The target is the PGM1 C-terminal domain-containing protein from Actinomycetes.

Target sequence: MTVDGERFDVAERPDEPGTYDFTWVTGPNPGYGFTTRVHGADSLSTQQLEDSAREFLGQVDPGTGHIE

Starting binder, a nanobody numbered sequentially along its chain: DVQLVESGGGLVQPGGSLRLSCAASGDITSLYRIGWYRQAPGKQRELVATITNTGMEIYADSVKGRFTISRDNAKNTVYLQMNSLRPEDTAVYYCNAVPDKGTSPGGGYWGQGTLVTVSS

The two are predicted to dock like this:
Amino acid sequence: MTVDGERFDVAERPDEPGTYDFTWVTGPNPGYGFTTRVHGADSLSTQQLEDSAREFLGQVDPGTGHIE
Amino acid sequence: DVQLVESGGGLVQPGGSLRLSCAASGDITSLYRIGWYRQAPGKQRELVATITNTGMEIYADSVKGRFTISRDNAKNTVYLQMNSLRPEDTAVYYCNAVPDKGTSPGGGYWGQGTLVTVSS
Repeated sequence: MTVDGERFDVAERPDEPGTYDFTWVTGPNPGYGFTTRVHGADSLSTQQLEDSAREFLGQVDPGTGHIE
Repeated sequence: DVQLVESGGGLVQPGGSLRLSCAASGDITSLYRIGWYRQAPGKQRELVATITNTGMEIYADSVKGRFTISRDNAKNTVYLQMNSLRPEDTAVYYCNAVPDKGTSPGGGYWGQGTLVTVSS
């Protein structure tokens, strides 16, 4: 999926419904990404997945992948 | 003006567990995102885990499956439960909070840090 010009590969964990692993494909570091869930949710909508990627991107420098 | 005070750091063996606490002055329900970042000597500060006021949790890949963030609004406190600790988790852990959606961590509030050392 693409969010704000960045591409992520998204996979829901088969043994943890509602937990999603994002791989930041366009990021500066190979294999770097994040995991997201929402407390009490057993699945996330497409909008929630996009929102979590925006939250992640707002916390890192897209050029370096580090906190400013 | 919000003050954040971290506690719970210390020395622990590999495979061990620690629970960090971040106590906030004032009402944490007015804060959009609270979370944990860490900085090892000679490295840049990196994301560990955050939680938003809507319950969205984000974990960096380096800690996935091992760390859990939670919040207790009645105590104005956010917790980081750290399990299966490794030597590479050694760092100063900082609490950060931002008041509004879209605010970067640098535009928010920071604690002074608590040191976690994982060594045999």

Everything said here about structure or binding is a model's prediction; none of it was measured in a laboratory.

## Design 1: T52N/M56I

Both replacements sat in the binder's CDR2 loop. T52 only grazed the target's E55, while M56 packed against D51, S52 and E55. Scoring of T52N/M56I against the target placed it above the starting design, a plain predicted gain, so both replacements were carried forward. In the model, N52 hydrogen-bonded to E55 and packed against it; I56 kept D51 and S52 but let go of E55. The gain may owe something to asparagine's polar side chain, which suits a charged neighbor, though the two changes were not separated.

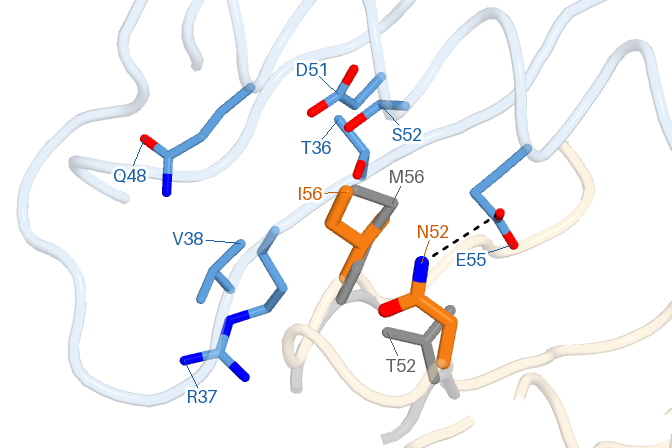
T52N and M56I in gray (old) and orange (new), near the target's D51, S52 and E55 in blue. Dashes in these pictures mark polar contacts in a single prediction; the discussion ignores those that don't recur across predictions.

## Design 2: G55V/I56P

Next came two neighbors in CDR2. G55 lay close to the target's R37, V38 and H39 with little real contact, and I56 packed against D51 and S52. Following G55V/I56P, the complex with the target was predicted to be far less stable than the running best, which stayed as it was. The model could not place this variant reliably, so its new contacts are unknown. One possible reason is that proline, smaller than isoleucine, covers less of the target's surface.

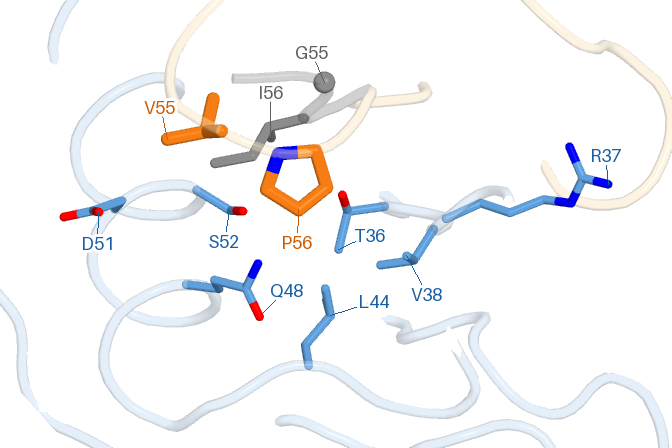
G55V and I56P, near the target's R37, V38, D51 and S52.

## Design 3: R33L/I56H

R33, in CDR1, formed a salt bridge with the target's E55 and packed against Q59. I56 still rested on D51 and S52. With R33L/I56H in place, predicted binding fell far below the running best, and neither replacement was kept. Again the complex had no dependable arrangement from which to read contacts. Leucine carries no charge to pair with E55, which probably hurt, but the histidine may have contributed.

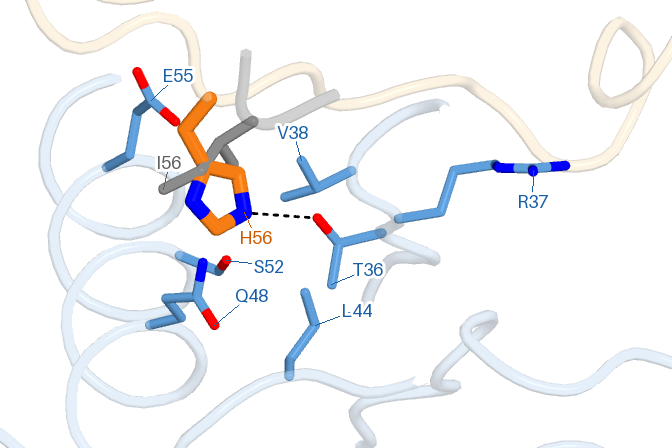
I56H, near the target's Q48, S52 and E55.

## Design 4: R33F/I56E

The same two positions changed again: R33, the salt-bridge partner of the target's E55, and I56, the greasy contact on D51 and S52. The R33F/I56E variant was predicted to show far weaker binding than the running best, which was retained. No new contacts could be trusted here either. Glutamate at 56 would bring a negative charge toward the target's negative D51, a likely source of repulsion.

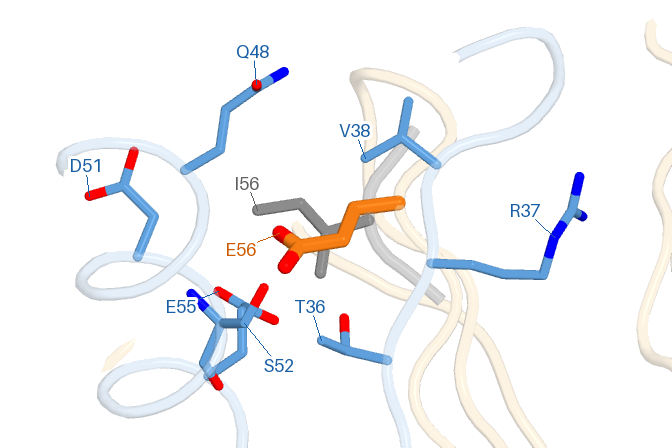
I56E, laid onto the earlier design's pose, near the target's D51, S52 and E55.

## Design 5: R33D/T50S

R33 paired with the target's E55 and packed on Q59, while T50, in CDR2, hydrogen-bonded to Q59. Scoring of R33D/T50S against the target placed it far below the running best, by prediction, so the earlier sequence stood. The modelled pose was too uncertain to interpret. Aspartate reverses the charge at 33, and would probably repel E55 where arginine attracted it.

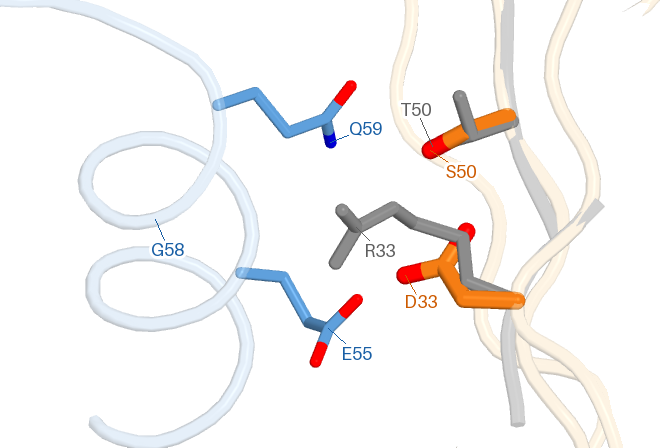
R33D and T50S, laid onto the earlier design's pose, near the target's E55, G58 and Q59.

## Design 6: Y32V/G55P

Y32, in CDR1, hydrogen-bonded to the target's E55 and packed against it; G55 had only slight contact with R37, V38 and H39. Following Y32V/G55P, the complex was predicted to be far less stable than the running best, and both changes were dropped. V32 held no lasting contact with the target, and P55 touched it as lightly as glycine had. The binder's G106 also lost its backbone hydrogen bond with E68, despite new packing by T50 on Q59 and W110 on I67. Valine's side chain cannot hydrogen-bond to E55, which may explain part of the loss.

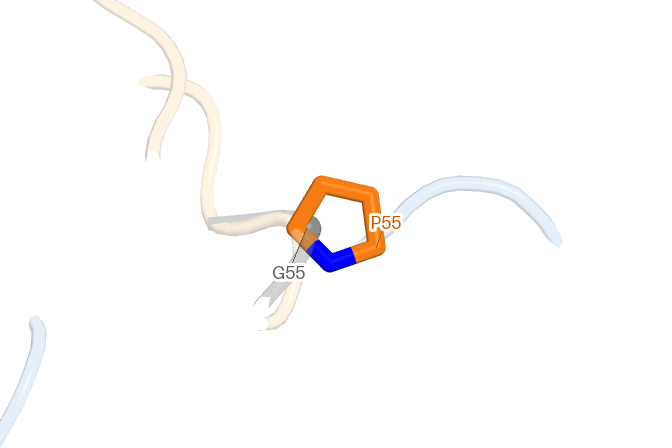
G55P, with no target residue close enough to be drawn.

## Design 7: G55W/I58L

G55 was again the lightly touching CDR2 residue. I58, nearby, packed against the target's F34, S52 and E55. With G55W/I58L in place, binding was predicted to fall below the running best, a plain loss, and the running best remained. W55 gained no firm contact for all its size. L58 kept F34 and E55, swapping S52 for F56. Elsewhere, the binder's Q44 came off H66, L47 came off F56, and T50 lost its hydrogen bond to Q59. Leucine is as greasy as isoleucine but shaped differently, so fit may matter at 58.

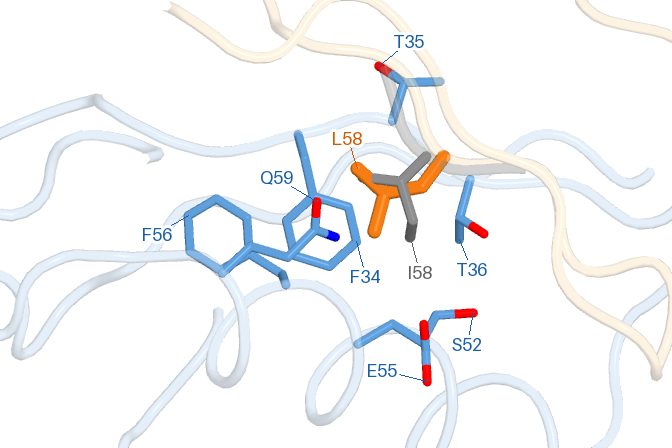
I58L, near the target's F34, S52, E55 and F56.

## Design 8: N52K/I58F

N52 hydrogen-bonded to the target's E55 and packed on it, while I58 packed against F34, S52 and E55. The N52K/I58F variant was expected to show far weaker binding than the running best, so neither change went forward. K52 did form a salt bridge with E55. F58 kept F34 and reached F56 and I67, but left S52 and E55. The binder's R33 lost its packing on Q59, Y37 on I67 and Q44 on H66. The larger phenylalanine may have disturbed these neighbors, outweighing the new charge pair.

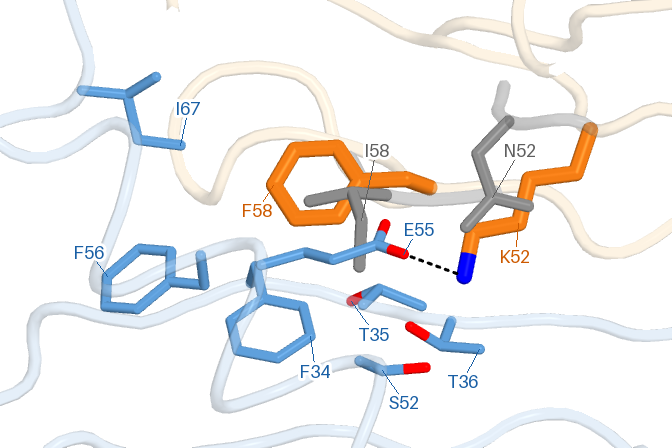
N52K and I58F, near the target's F34, S52, E55, F56 and I67.

## Design 9: R33K/E57H

R33 was bonded to the target's E55 through opposite charges. E57, in CDR2, made a salt bridge with R37, packed on it, and used its backbone to hydrogen-bond to T36 and R37. Predicted scoring of R33K/E57H placed it far below the running best, which was unchanged. No reliable pose emerged. Lysine keeps the positive charge at 33, so the loss of glutamate's negative charge opposite R37 is a plausible cause, though not an isolated one.

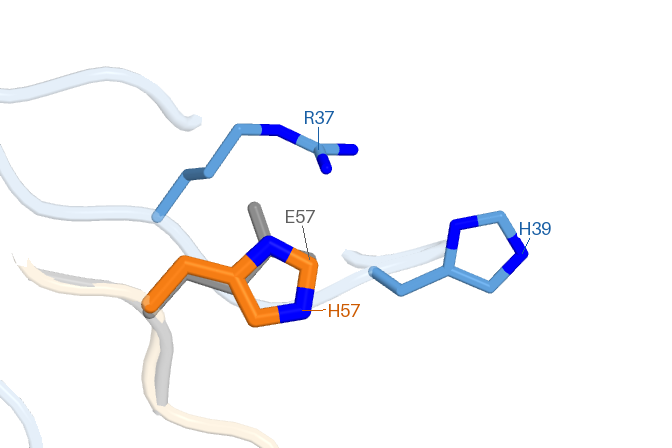
E57H, laid onto the earlier design's pose, near the target's R37 and H39.

## Design 10: R33P/I56P

Two prolines replaced R33, which paired with the target's E55 and packed on Q59, and I56, which packed on D51 and S52. Following R33P/I56P, the complex was predicted to be far less stable than the running best, and the sequence reverted. The model offered no contacts worth reading. Proline has no charge to offer E55, a likely handicap at 33.

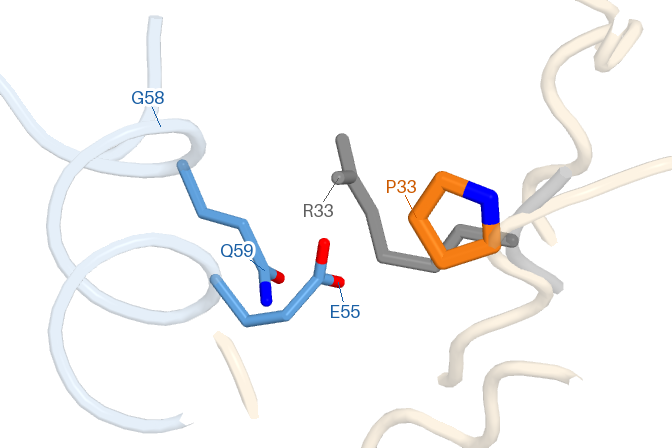
R33P, laid onto the earlier design's pose, near the target's E55, G58 and Q59.

## Design 11: N52E/Y59W

N52 hydrogen-bonded to the target's E55, and Y59, at the end of CDR2, shared a backbone hydrogen bond with T35. With N52E/Y59W in place, predicted binding fell far below the running best, which was kept. W59 held the T35 bond and packed on T35, T36 and R37, and the binder's G55 gained a backbone bond with H39. But E52 now sat beside E55 with the same negative charge, T50 lost its bond to Q59, and I56 left D51 and S52. Repulsion between the two glutamates is a likely cost.

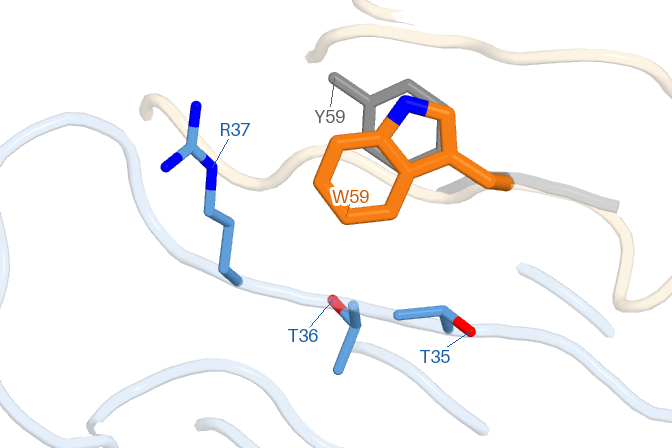
Y59W, near the target's T35, T36 and R37.

## Design 12: G55V/E57R

G55 barely met the target's R37, V38 and H39; E57 gripped R37 by charge and packing, with backbone bonds to T36 and R37. The G55V/E57R variant was predicted to show far weaker binding than the running best, so both positions stayed as they were. Its pose was unreliable. Arginine at 57 would set positive against positive at R37, probably an unfavorable exchange.

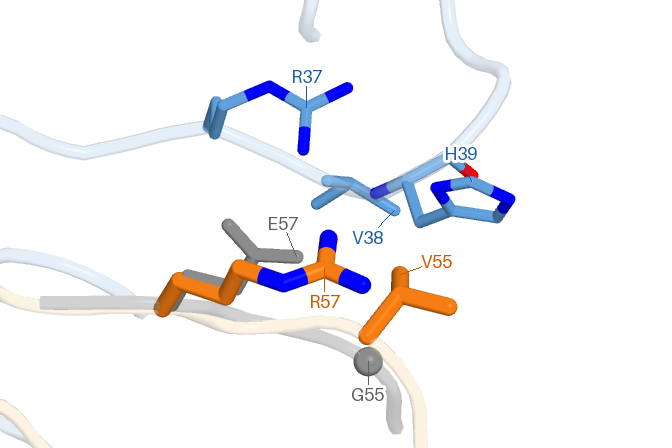
G55V and E57R, laid onto the earlier design's pose, near the target's R37, V38 and H39.

## Design 13: Y32H/G106S

Y32 hydrogen-bonded to the target's E55 and packed on it. G106, in CDR3, shared a backbone hydrogen bond with E68. Predicted scoring of Y32H/G106S placed it above the running best, a plain gain, and both replacements were carried forward. H32 preserved both contacts with E55. S106 kept the backbone bond and added one from its side chain to E68's backbone. The binder's R33 also packed on E55, and I58 on F56. Serine's added polar group may have helped, though the pair was not separated.

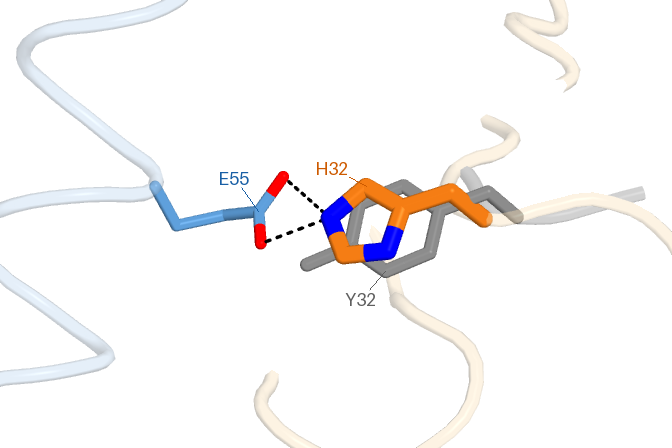
Y32H, near the target's E55.

## Design 14: H32Y/P105G

This design returned position 32 to tyrosine, replacing a histidine that bonded to and packed on the target's E55. It also changed P105, in CDR3, which packed on Q59 and I67. Following H32Y/P105G, the complex was predicted to be less stable than the running best, a plain loss, and H32 and P105 were retained. Y32 still bonded to and packed on E55, but G105 held nothing steadily. The binder's R33, I58 and Y59 lost packing on E55, F56 and R37 respectively. Glycine has no side chain to cover Q59 and I67, a probable weakness.

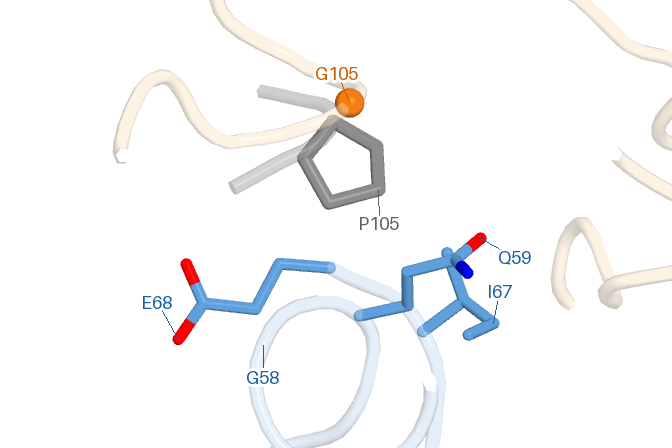
P105G, near the target's G58, Q59, I67 and E68.

## Design 15: E57R/P105I

E57 held the target's R37 through charge, packing and backbone bonding, and bonded to T36 through its backbone too. P105 packed on Q59 and I67. With E57R/P105I in place, predicted binding fell far below the running best, and neither change survived. R57 kept the backbone bonds but lost the salt bridge, packing on H39 instead. I105 kept Q59 but not I67. The binder's R33 lost packing on E55, S104 lost packing on E68, and S106 lost its backbone bond there. Like charges at 57 and R37 probably contributed.

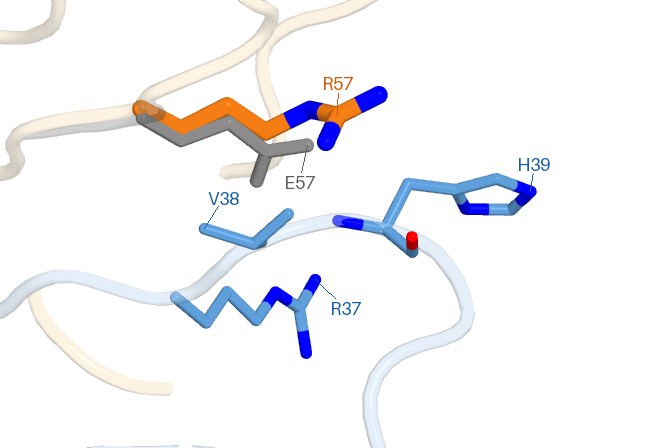
E57R, near the target's R37, V38 and H39.

## Design 16: T50Y/Y59R

T50 hydrogen-bonded to the target's Q59; Y59 packed on R37 and shared a backbone bond with T35. The T50Y/Y59R variant was expected to show far weaker binding than the running best, which held its place. Y50 bonded to E55 and packed on E55 and Q59. R59 kept the T35 bond and formed a salt bridge with E16, but sat near the like-charged R13. Meanwhile H32 lost both its contacts with E55. The bulky tyrosine may have crowded H32 out.

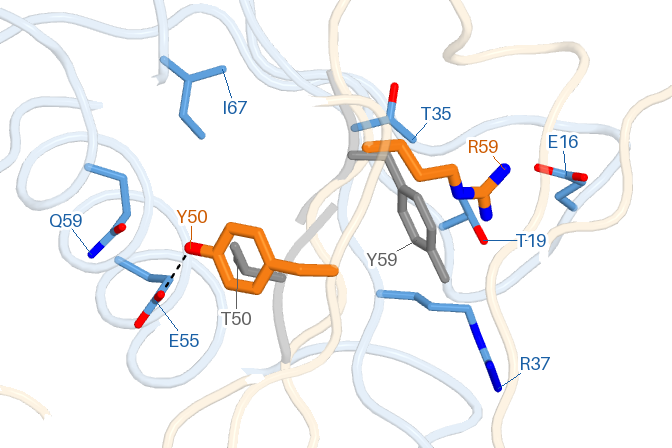
T50Y and Y59R, near the target's E16, T35, R37, E55 and Q59.

## Design 17: R33G/I56S

R33 made a salt bridge with the target's E55 and packed on E55 and Q59, while I56 packed on D51 and S52. Predicted scoring of R33G/I56S placed it far below the running best, so both original residues stayed. G33 had no steady contact, and S56 made only faint ones. H32 stopped packing on E55, Y37 lost its bond to Q59, and Y59 came off R37. A few gains, including a backbone bond between the binder's R45 and I67, did not compensate. Both new side chains are much smaller, which probably left the surface poorly covered.

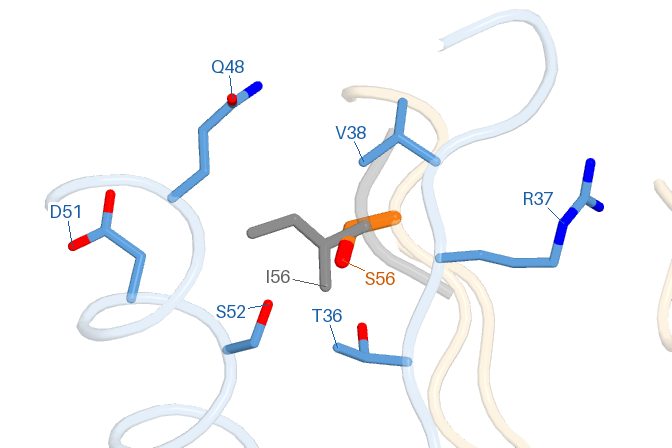
I56S, near the target's T36, R37, D51 and S52.

## Design 18: T50I/P99K

T50 hydrogen-bonded to the target's Q59, while P99, in CDR3, had no steady contact with the target. Following T50I/P99K, the complex was predicted to be more stable than the running best, a plain gain, and both replacements were kept. I50 lost the bond and only brushed E55 and Q59; K99 still held nothing steadily. These contacts do not explain the improvement.

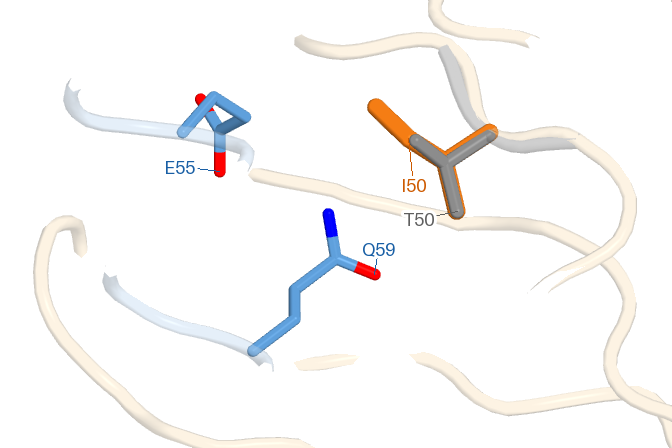
T50I, near the target's E55 and Q59.

## The final design

Design 18 was the overall best, with far stronger predicted binding than the starting nanobody. It carried Y32H, T50I, T52N, M56I, P99K and G106S.

Final binder sequence: DVQLVESGGGLVQPGGSLRLSCAASGDITSLHRIGWYRQAPGKQRELVAIINNTGIEIYADSVKGRFTISRDNAKNTVYLQMNSLRPEDTAVYYCNAVKDKGTSPSGGYWGQGTLVTVSS

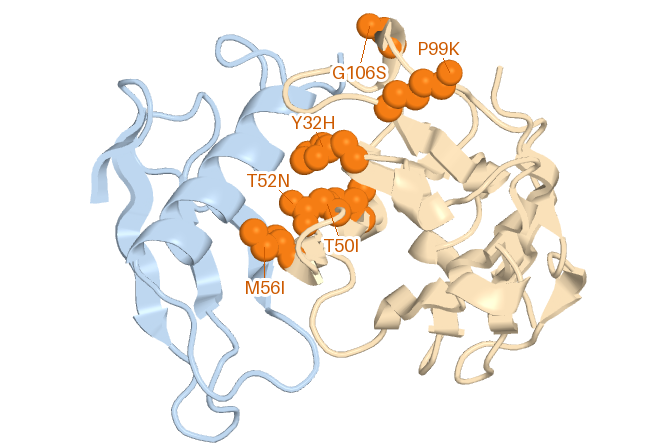
The whole final complex, target pale blue and binder pale orange, with the side chains that differ from the start as orange spheres.

## What this target wants from a binder

The predictions favor a positive side chain at 33 and polar ones at 32 and 52, all gathered around the target's E55. Arginine is the safest choice at 33: all six substitutes lost, though each had a partner change. At 52, asparagine did better than either charged residue, again in paired tests. Position 57 wants a negative charge facing R37; histidine and arginine both fared far worse there.

Greasy side chains of the right shape suit 56 and 58. Isoleucine is favored at both, and proline, histidine, glutamate and serine all lost at 56. Proline at 105 covers Q59 and I67, and tyrosine at 59 is worth keeping. Serine at 106 was in a winning pair, as were isoleucine at 50 and lysine at 99, but their separate contributions are unknown.

The predictions advise against negative charge near E55, positive charge opposite R37, and larger residues in place of G55. They also caution against counting contacts alone: several variants gained new ones and still lost, while T50I gave up a hydrogen bond in a design that won.